A Minibinder for the TFIIH Subunit TFB5

TFB5 is a small subunit of the eukaryotic general transcription and DNA repair factor IIH. The site considered here consisted mainly of β-strands, together with the flexible-looking amino terminus of the chain, and presented both hydrophobic and charged side chains.

Target sequence: MVHATKGVLVTCDATMKQFLLFLDKEHHFIIKDLDETHLLVDAAKATLIQEKMNEMYEENTYVPIKTDN

Starting sequence of the 82-residue binder: SNSPWGVIFEKGDVKAAKRVLAKQEEMLENFDDEEAYEKIAEEIESIVEGSDYEVIEVEPIESKEDLEFIIRRVKKFIAENQ

All structures and binding effects described here were predicted by computation, and none was measured experimentally.

In the starting model, the binder's second strand and its flanking loops, from Y53 to E59, formed backbone hydrogen bonds along target M1 to G7. Binder I56 lay against target K32 and L40, and binder E10 formed a salt bridge with K32. The binder's third helix placed D66, F69 and R73 over the patch formed by target L9, L34 and H38. Each mutant was compared with the parent sequence, meaning the best design up to that point.

The substitution D52M was predicted to be neutral. In the loop before the binder's second strand, aspartate had rested against target M1 and hydrogen-bonded to its backbone. Methionine kept only the packing, which suggested that this hydrogen bond was dispensable. The parent sequence was retained.

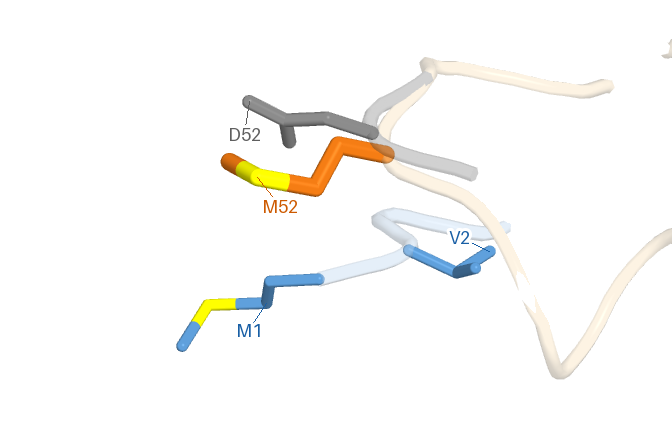
D52M is shown beside target M1 and V2, with the old side chain in gray, the new one in orange and target residues in blue. Here and below, any dashes link polar atoms that lie close in one sampled model; the text follows the consensus of the predictions, so the two can differ.

R73M was predicted to weaken binding. From the third helix, arginine had donated a hydrogen bond to the backbone of target L34, whereas methionine, which has no side-chain donor, only grazed that residue. Binder E10 and I56 also lost their packing against target K32, so the arginine may have helped seat this side of the interface.

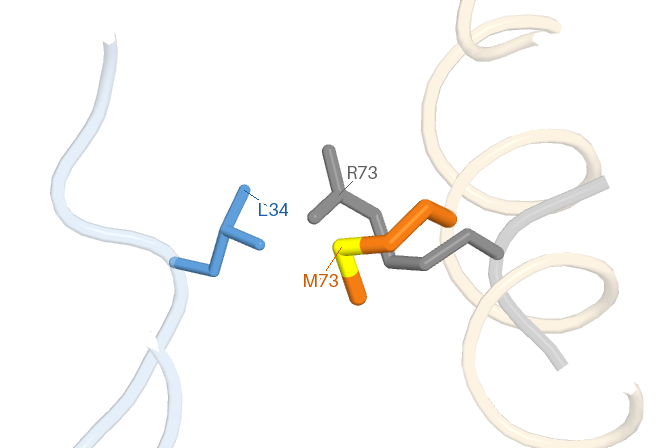
R73M is shown with target L34.

E10R+E54R+E59A gave a large predicted loss. The glutamates had met target K32, H3 and G7, respectively, but the mutant could not be placed reliably on the target. Removing three negative charges and adding two positive ones plausibly suited a lysine-bearing site poorly, although the individual effects could not be separated.

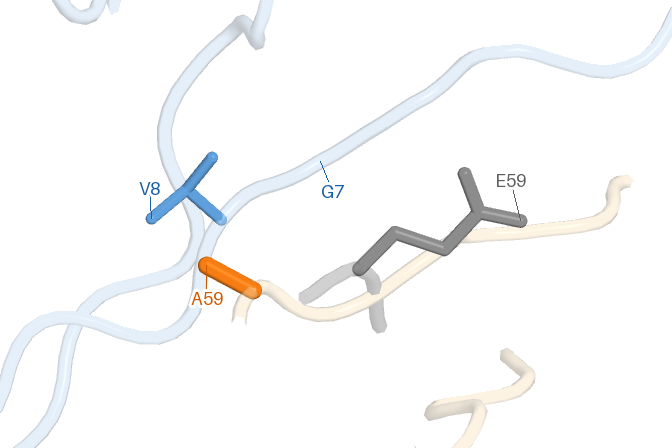
E59A is shown with target G7 and V8.

D52V was predicted to be harmless but offered no advantage, and was not kept. Like methionine, valine stayed against target M1 without the hydrogen bond, while binder V48 gained contact with target V2. This loop position appeared to tolerate hydrophobic side chains of different shapes.

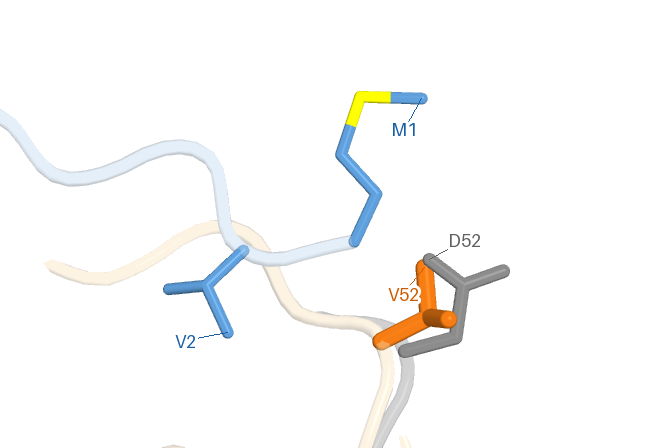
D52V is shown with target M1 and V2.

The calculation disfavored R19E+S46E+R73M. Positions 19 and 46, in the binder's first and second helices, had no persistent target contact before or after. M73 settled against target L34, and binder V58 reached target L40, but the hydrogen bond from position 73 was gone. The result resembled that of R73M alone.

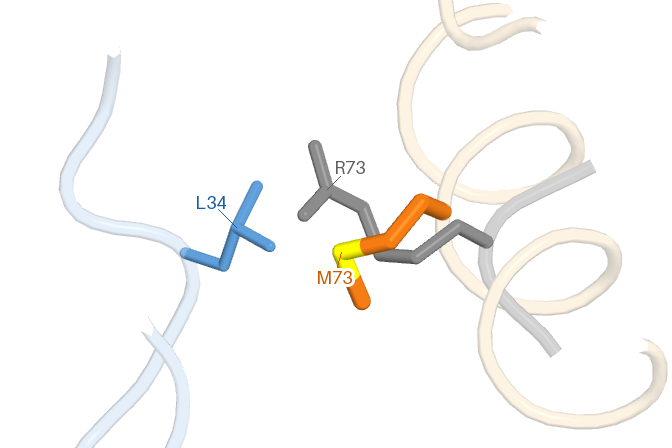
The R73M substitution of this mutant is shown with target L34.

S51V+E59I+R73W was predicted to be deleterious. Loop position 51 remained at the margin of target V2. I59 lost the backbone hydrogen bond to target G7, and W73 lay against target K32 and L34 in place of arginine's hydrogen bond. Binder E57 and V58 also lost packing with target K6 and L9. The added hydrophobic bulk apparently did not make up for these losses.

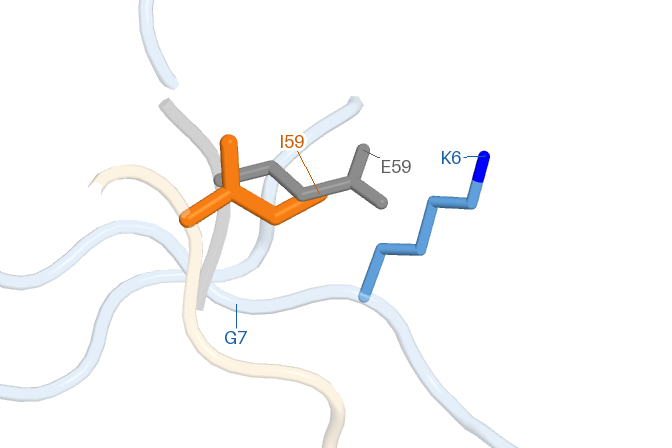
E59I is shown with target K6 and G7.

For E10L+E59M+F69A, the result was a predicted loss. Leucine gave up the salt bridge to target K32, and alanine reached only target H38, where the phenylalanine ring had also covered L9 and L34. M59 made backbone hydrogen bonds to target G7 and L9. Elsewhere contacts shifted, with binder D66 gaining a hydrogen bond to H38 and R73 losing its bond to L34. The missing charge and the missing ring were both plausible causes.

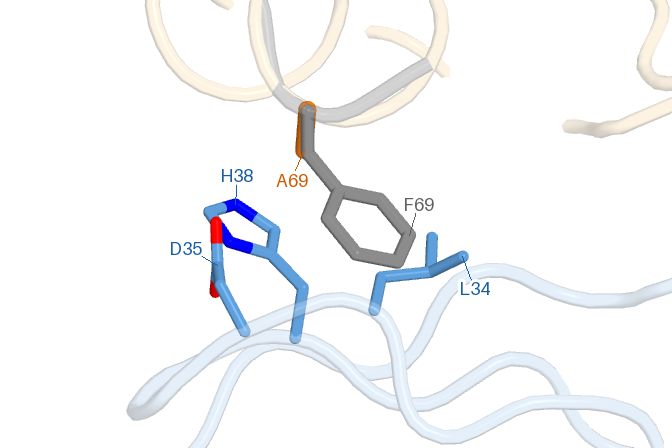
F69A is shown with target L34, D35 and H38, with the old binder superimposed on the new pose.

R73Q was predicted to be harmful. Glutamine can donate hydrogen bonds, but it is shorter than arginine and uncharged, and it made only slight contact with target L34. Packing of binder E10 and I56 against target K32, and of E57 against K6, was also lost. Polarity alone seemed insufficient at position 73.

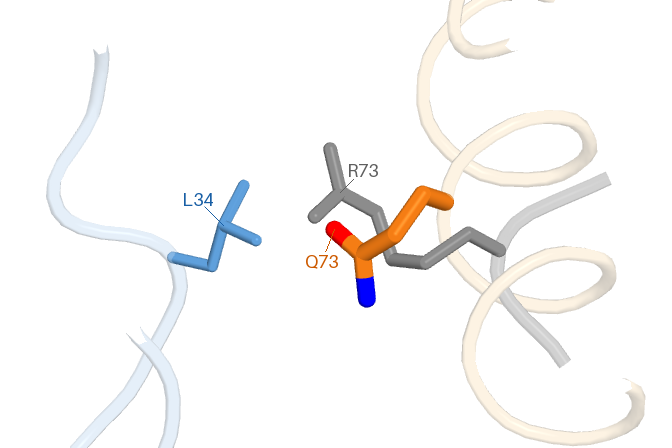
R73Q is shown with target L34.

E10K was predicted to weaken binding. The glutamate in the binder's first strand had paired with target K32, and with lysine in its place no dependable model of the complex emerged. Because this substitution stood alone, it pointed directly to position 10, where an attraction had presumably become a repulsion.

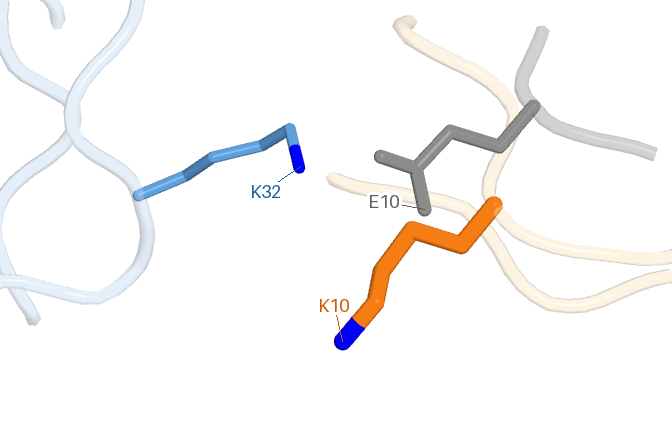
E10K is shown with target K32.

A41M was predicted to strengthen binding, and the mutant became the parent sequence. Neither alanine nor methionine at this position in the second helix made lasting contact with the target, so the contacts did not explain the gain. An effect on the binder's own packing was possible.

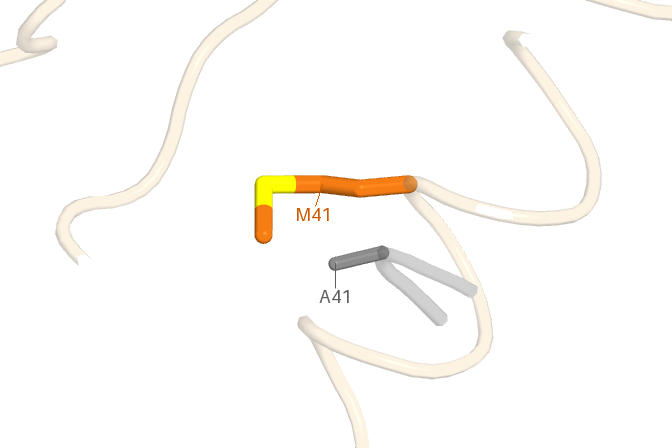
A41M is shown, with no target residue close enough to be drawn.

M41A+E59Q+R73M was strongly disfavored by the calculation. The parent's backbone hydrogen bond from E59 to target G7 could not be followed, because the mutant's placement was uncertain. Reversing the previous gain and removing R73 were both expected to be costly, leaving the part played by Q59 unknown.

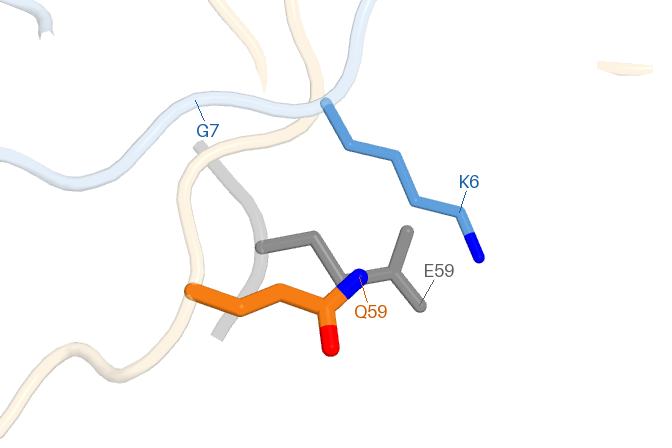
E59Q is shown with target K6 and G7.

W5Y+Y53S+R73M was predicted to be harmful. Loop position 5 stayed clear of the target. Y53 had lain against target V2 and shared a backbone hydrogen bond with H3, while serine lost that bond and scarcely reached V2. M73 again lacked the bond to target L34. Binder I56 and V58 gained contacts with target I31 and L40, but these evidently did not compensate.

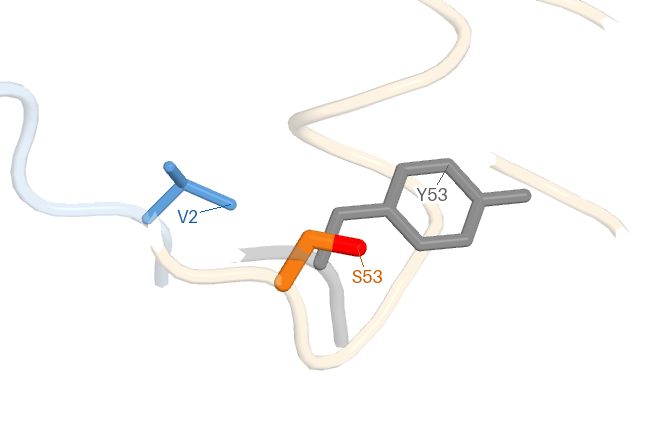
Y53S is shown with target V2.

A large predicted loss followed S51V+E57S. Position 51 still brushed target M1 and V2, and S57, in the second strand, preserved both the backbone hydrogen bonds to target T5 and G7 and the packing against K6. The nearly unchanged contacts offered no explanation, and neither substitution could be blamed separately.

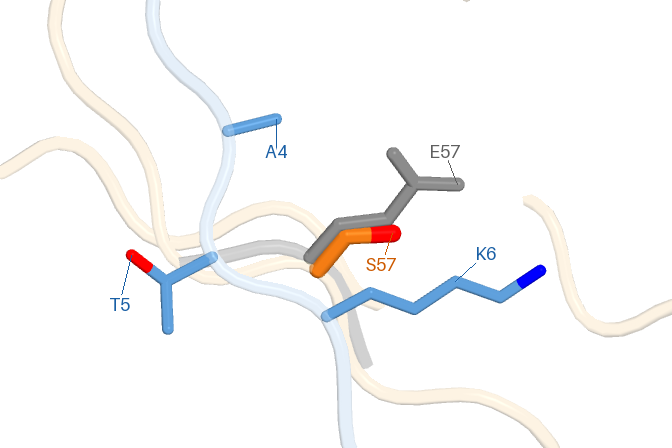
E57S is shown with target A4, T5 and K6.

E59D+D66E was predicted to be beneficial and was carried forward in the parent sequence. D59 kept the backbone hydrogen bond to target G7, and its shorter side chain now lay against target K6 and formed a salt bridge with it. E66 met target L9 as aspartate had. Both substitutions conserved charge, so a better-placed carboxylate was a plausible source of the gain, though neither was tested alone.

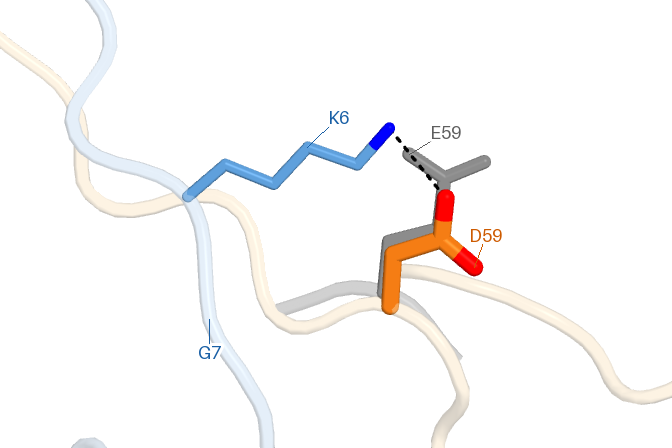
E59D is shown with target K6 and G7.

E54L was predicted to weaken binding greatly. In the second strand, glutamate had made only glancing contact with target H3. Leucine made fuller contact, and binder Y53 gained packing against target V2, so the contacts did not account for the loss. The position may have needed polarity or negative charge more than added packing.

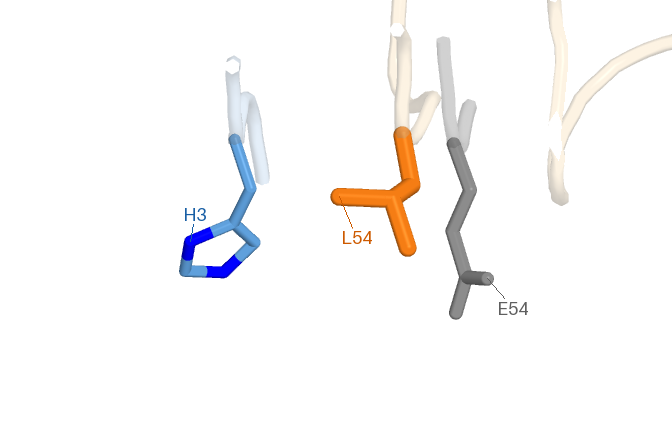
E54L is shown with target H3.

E10K+V48T was predicted to be strongly deleterious. The parent's E10 had paired with target K32, and V48, in the second helix, had lightly touched target V2. No reliable arrangement was found for the mutant. This agreed with the earlier charge reversal at position 10, but left the contribution of threonine unresolved.

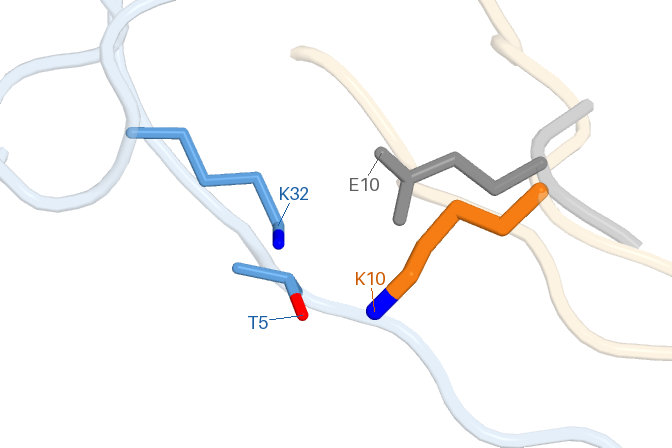
E10K is shown with target T5 and K32, with the mutant superimposed on the earlier design's pose.

The calculation disfavored E10Q+V48Y+E66I. Glutamine, similar to glutamate in size but neutral, lost the salt bridge and all steady contact with target K32. Y48 no longer reached target V2, although binder Y53 gained contact there, and I66 remained against target L9. The result was consistent with a need for charge at position 10, without isolating it.

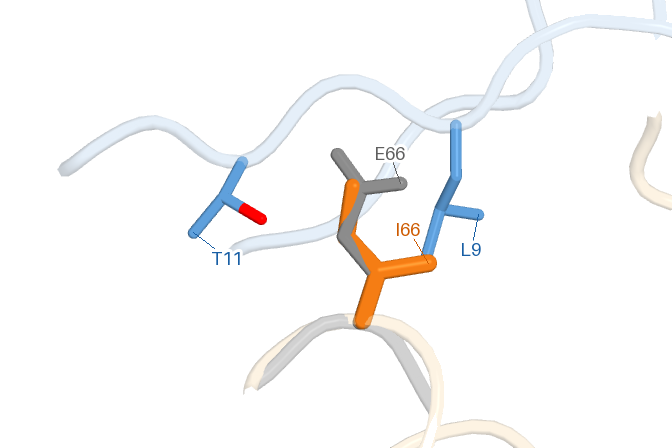
E66I is shown with target L9 and T11.

E10L+D52W+I56V produced a large predicted loss. L10 only skimmed target I31 and K32, and W52 lost the hydrogen bond to target M1. The smaller V56 kept contact with target L40 but exchanged K32 for I31, while binder R73 gained packing against target L34. K32 had thus lost both its charge partner and its contact with position 56, a likely contributor to the outcome.

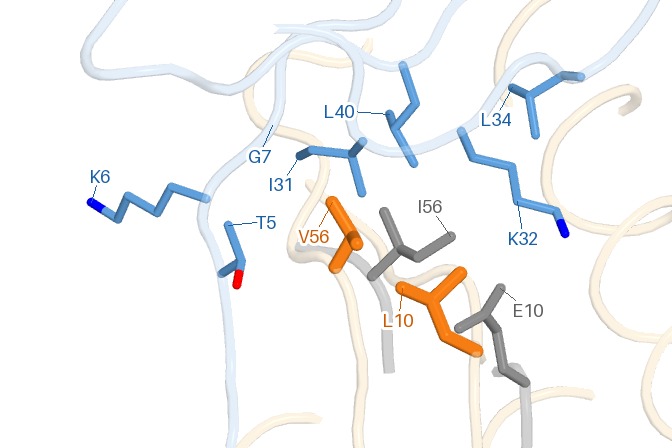
I56V and E10L are shown with target T5, K6, G7, I31, K32, L34 and L40.

E57Q+P60F+R72H was favored by the calculation and was adopted. Q57 preserved the backbone hydrogen bonds to target T5 and G7 and the packing against K6. In the following loop, phenylalanine lay against target V8, which proline had only grazed. Position 72, in the third helix, made no stable target contact in either form. Binder D59 lost its packing and salt bridge with K6, so that pairing was evidently not essential. Better coverage of the hydrophobic V8 was a reasonable explanation, but the gain belonged to the substitutions as a group.

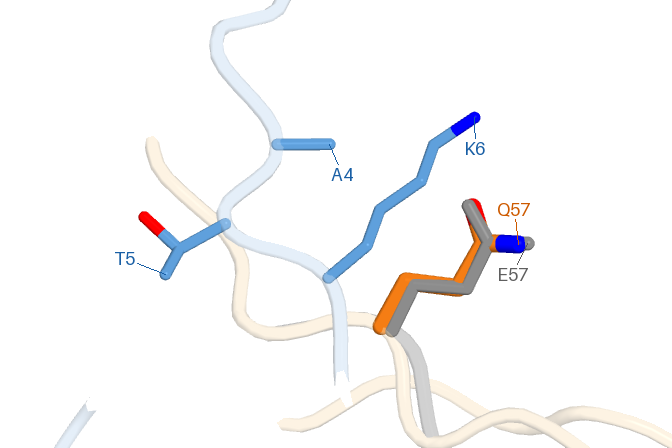
E57Q is shown with target A4, T5 and K6.

This last mutant was the best design overall. It carried A41M+E57Q+E59D+P60F+D66E+R72H, was predicted to bind far better than the starting sequence, and had a confidently modelled interface.

Final binder sequence: SNSPWGVIFEKGDVKAAKRVLAKQEEMLENFDDEEAYEKIMEEIESIVEGSDYEVIQVDFIESKEELEFIIHRVKKFIAENQ

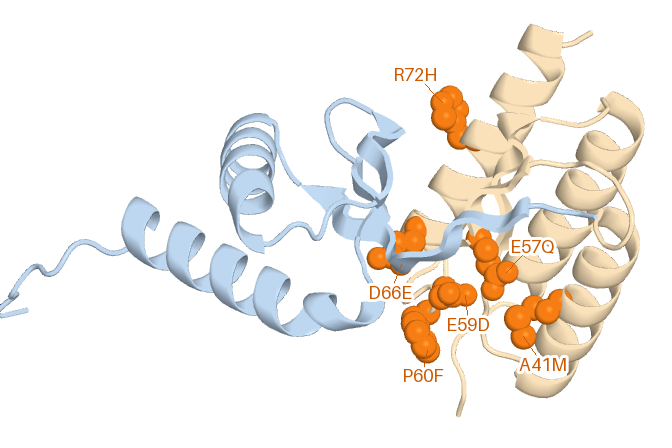
The whole final complex is shown with the target in pale blue, the binder in pale orange and the side chains that differ from the start as orange spheres.

Taken together, the predictions favored a binder that paired its backbone, from S51 to D59, with target M1 to G7 and covered the neighboring hydrophobic residues. In the final model, binder V55 met target V2 and A4, I56 met K32 and L40, V58 and E66 met L9, and F60 met V8. The ring of F69 spanned target L9, L34, D35 and H38. The clearest side-chain preferences were for glutamate at binder position 10, opposite target K32, and arginine at 73, reaching the backbone of target L34. Glutamate was also preferred to leucine at 54, and methionine to alanine at 41, for reasons the contacts did not reveal. Aspartate at 59 and glutamine at 57 were favored as parts of combinations, while position 52 accepted aspartate, methionine or valine.

The predictions argued against a positive charge facing K32, against replacing R73, and against leucine at 54. On the weaker evidence of combined substitutions, they also discouraged a neutral residue at 10 and smaller side chains at 53, 56 and 69, as well as valine at 51 with serine at 57. Added hydrophobic contact was favored only in a design that kept the strand pairing, the salt bridge to K32 and the hydrogen bond to L34.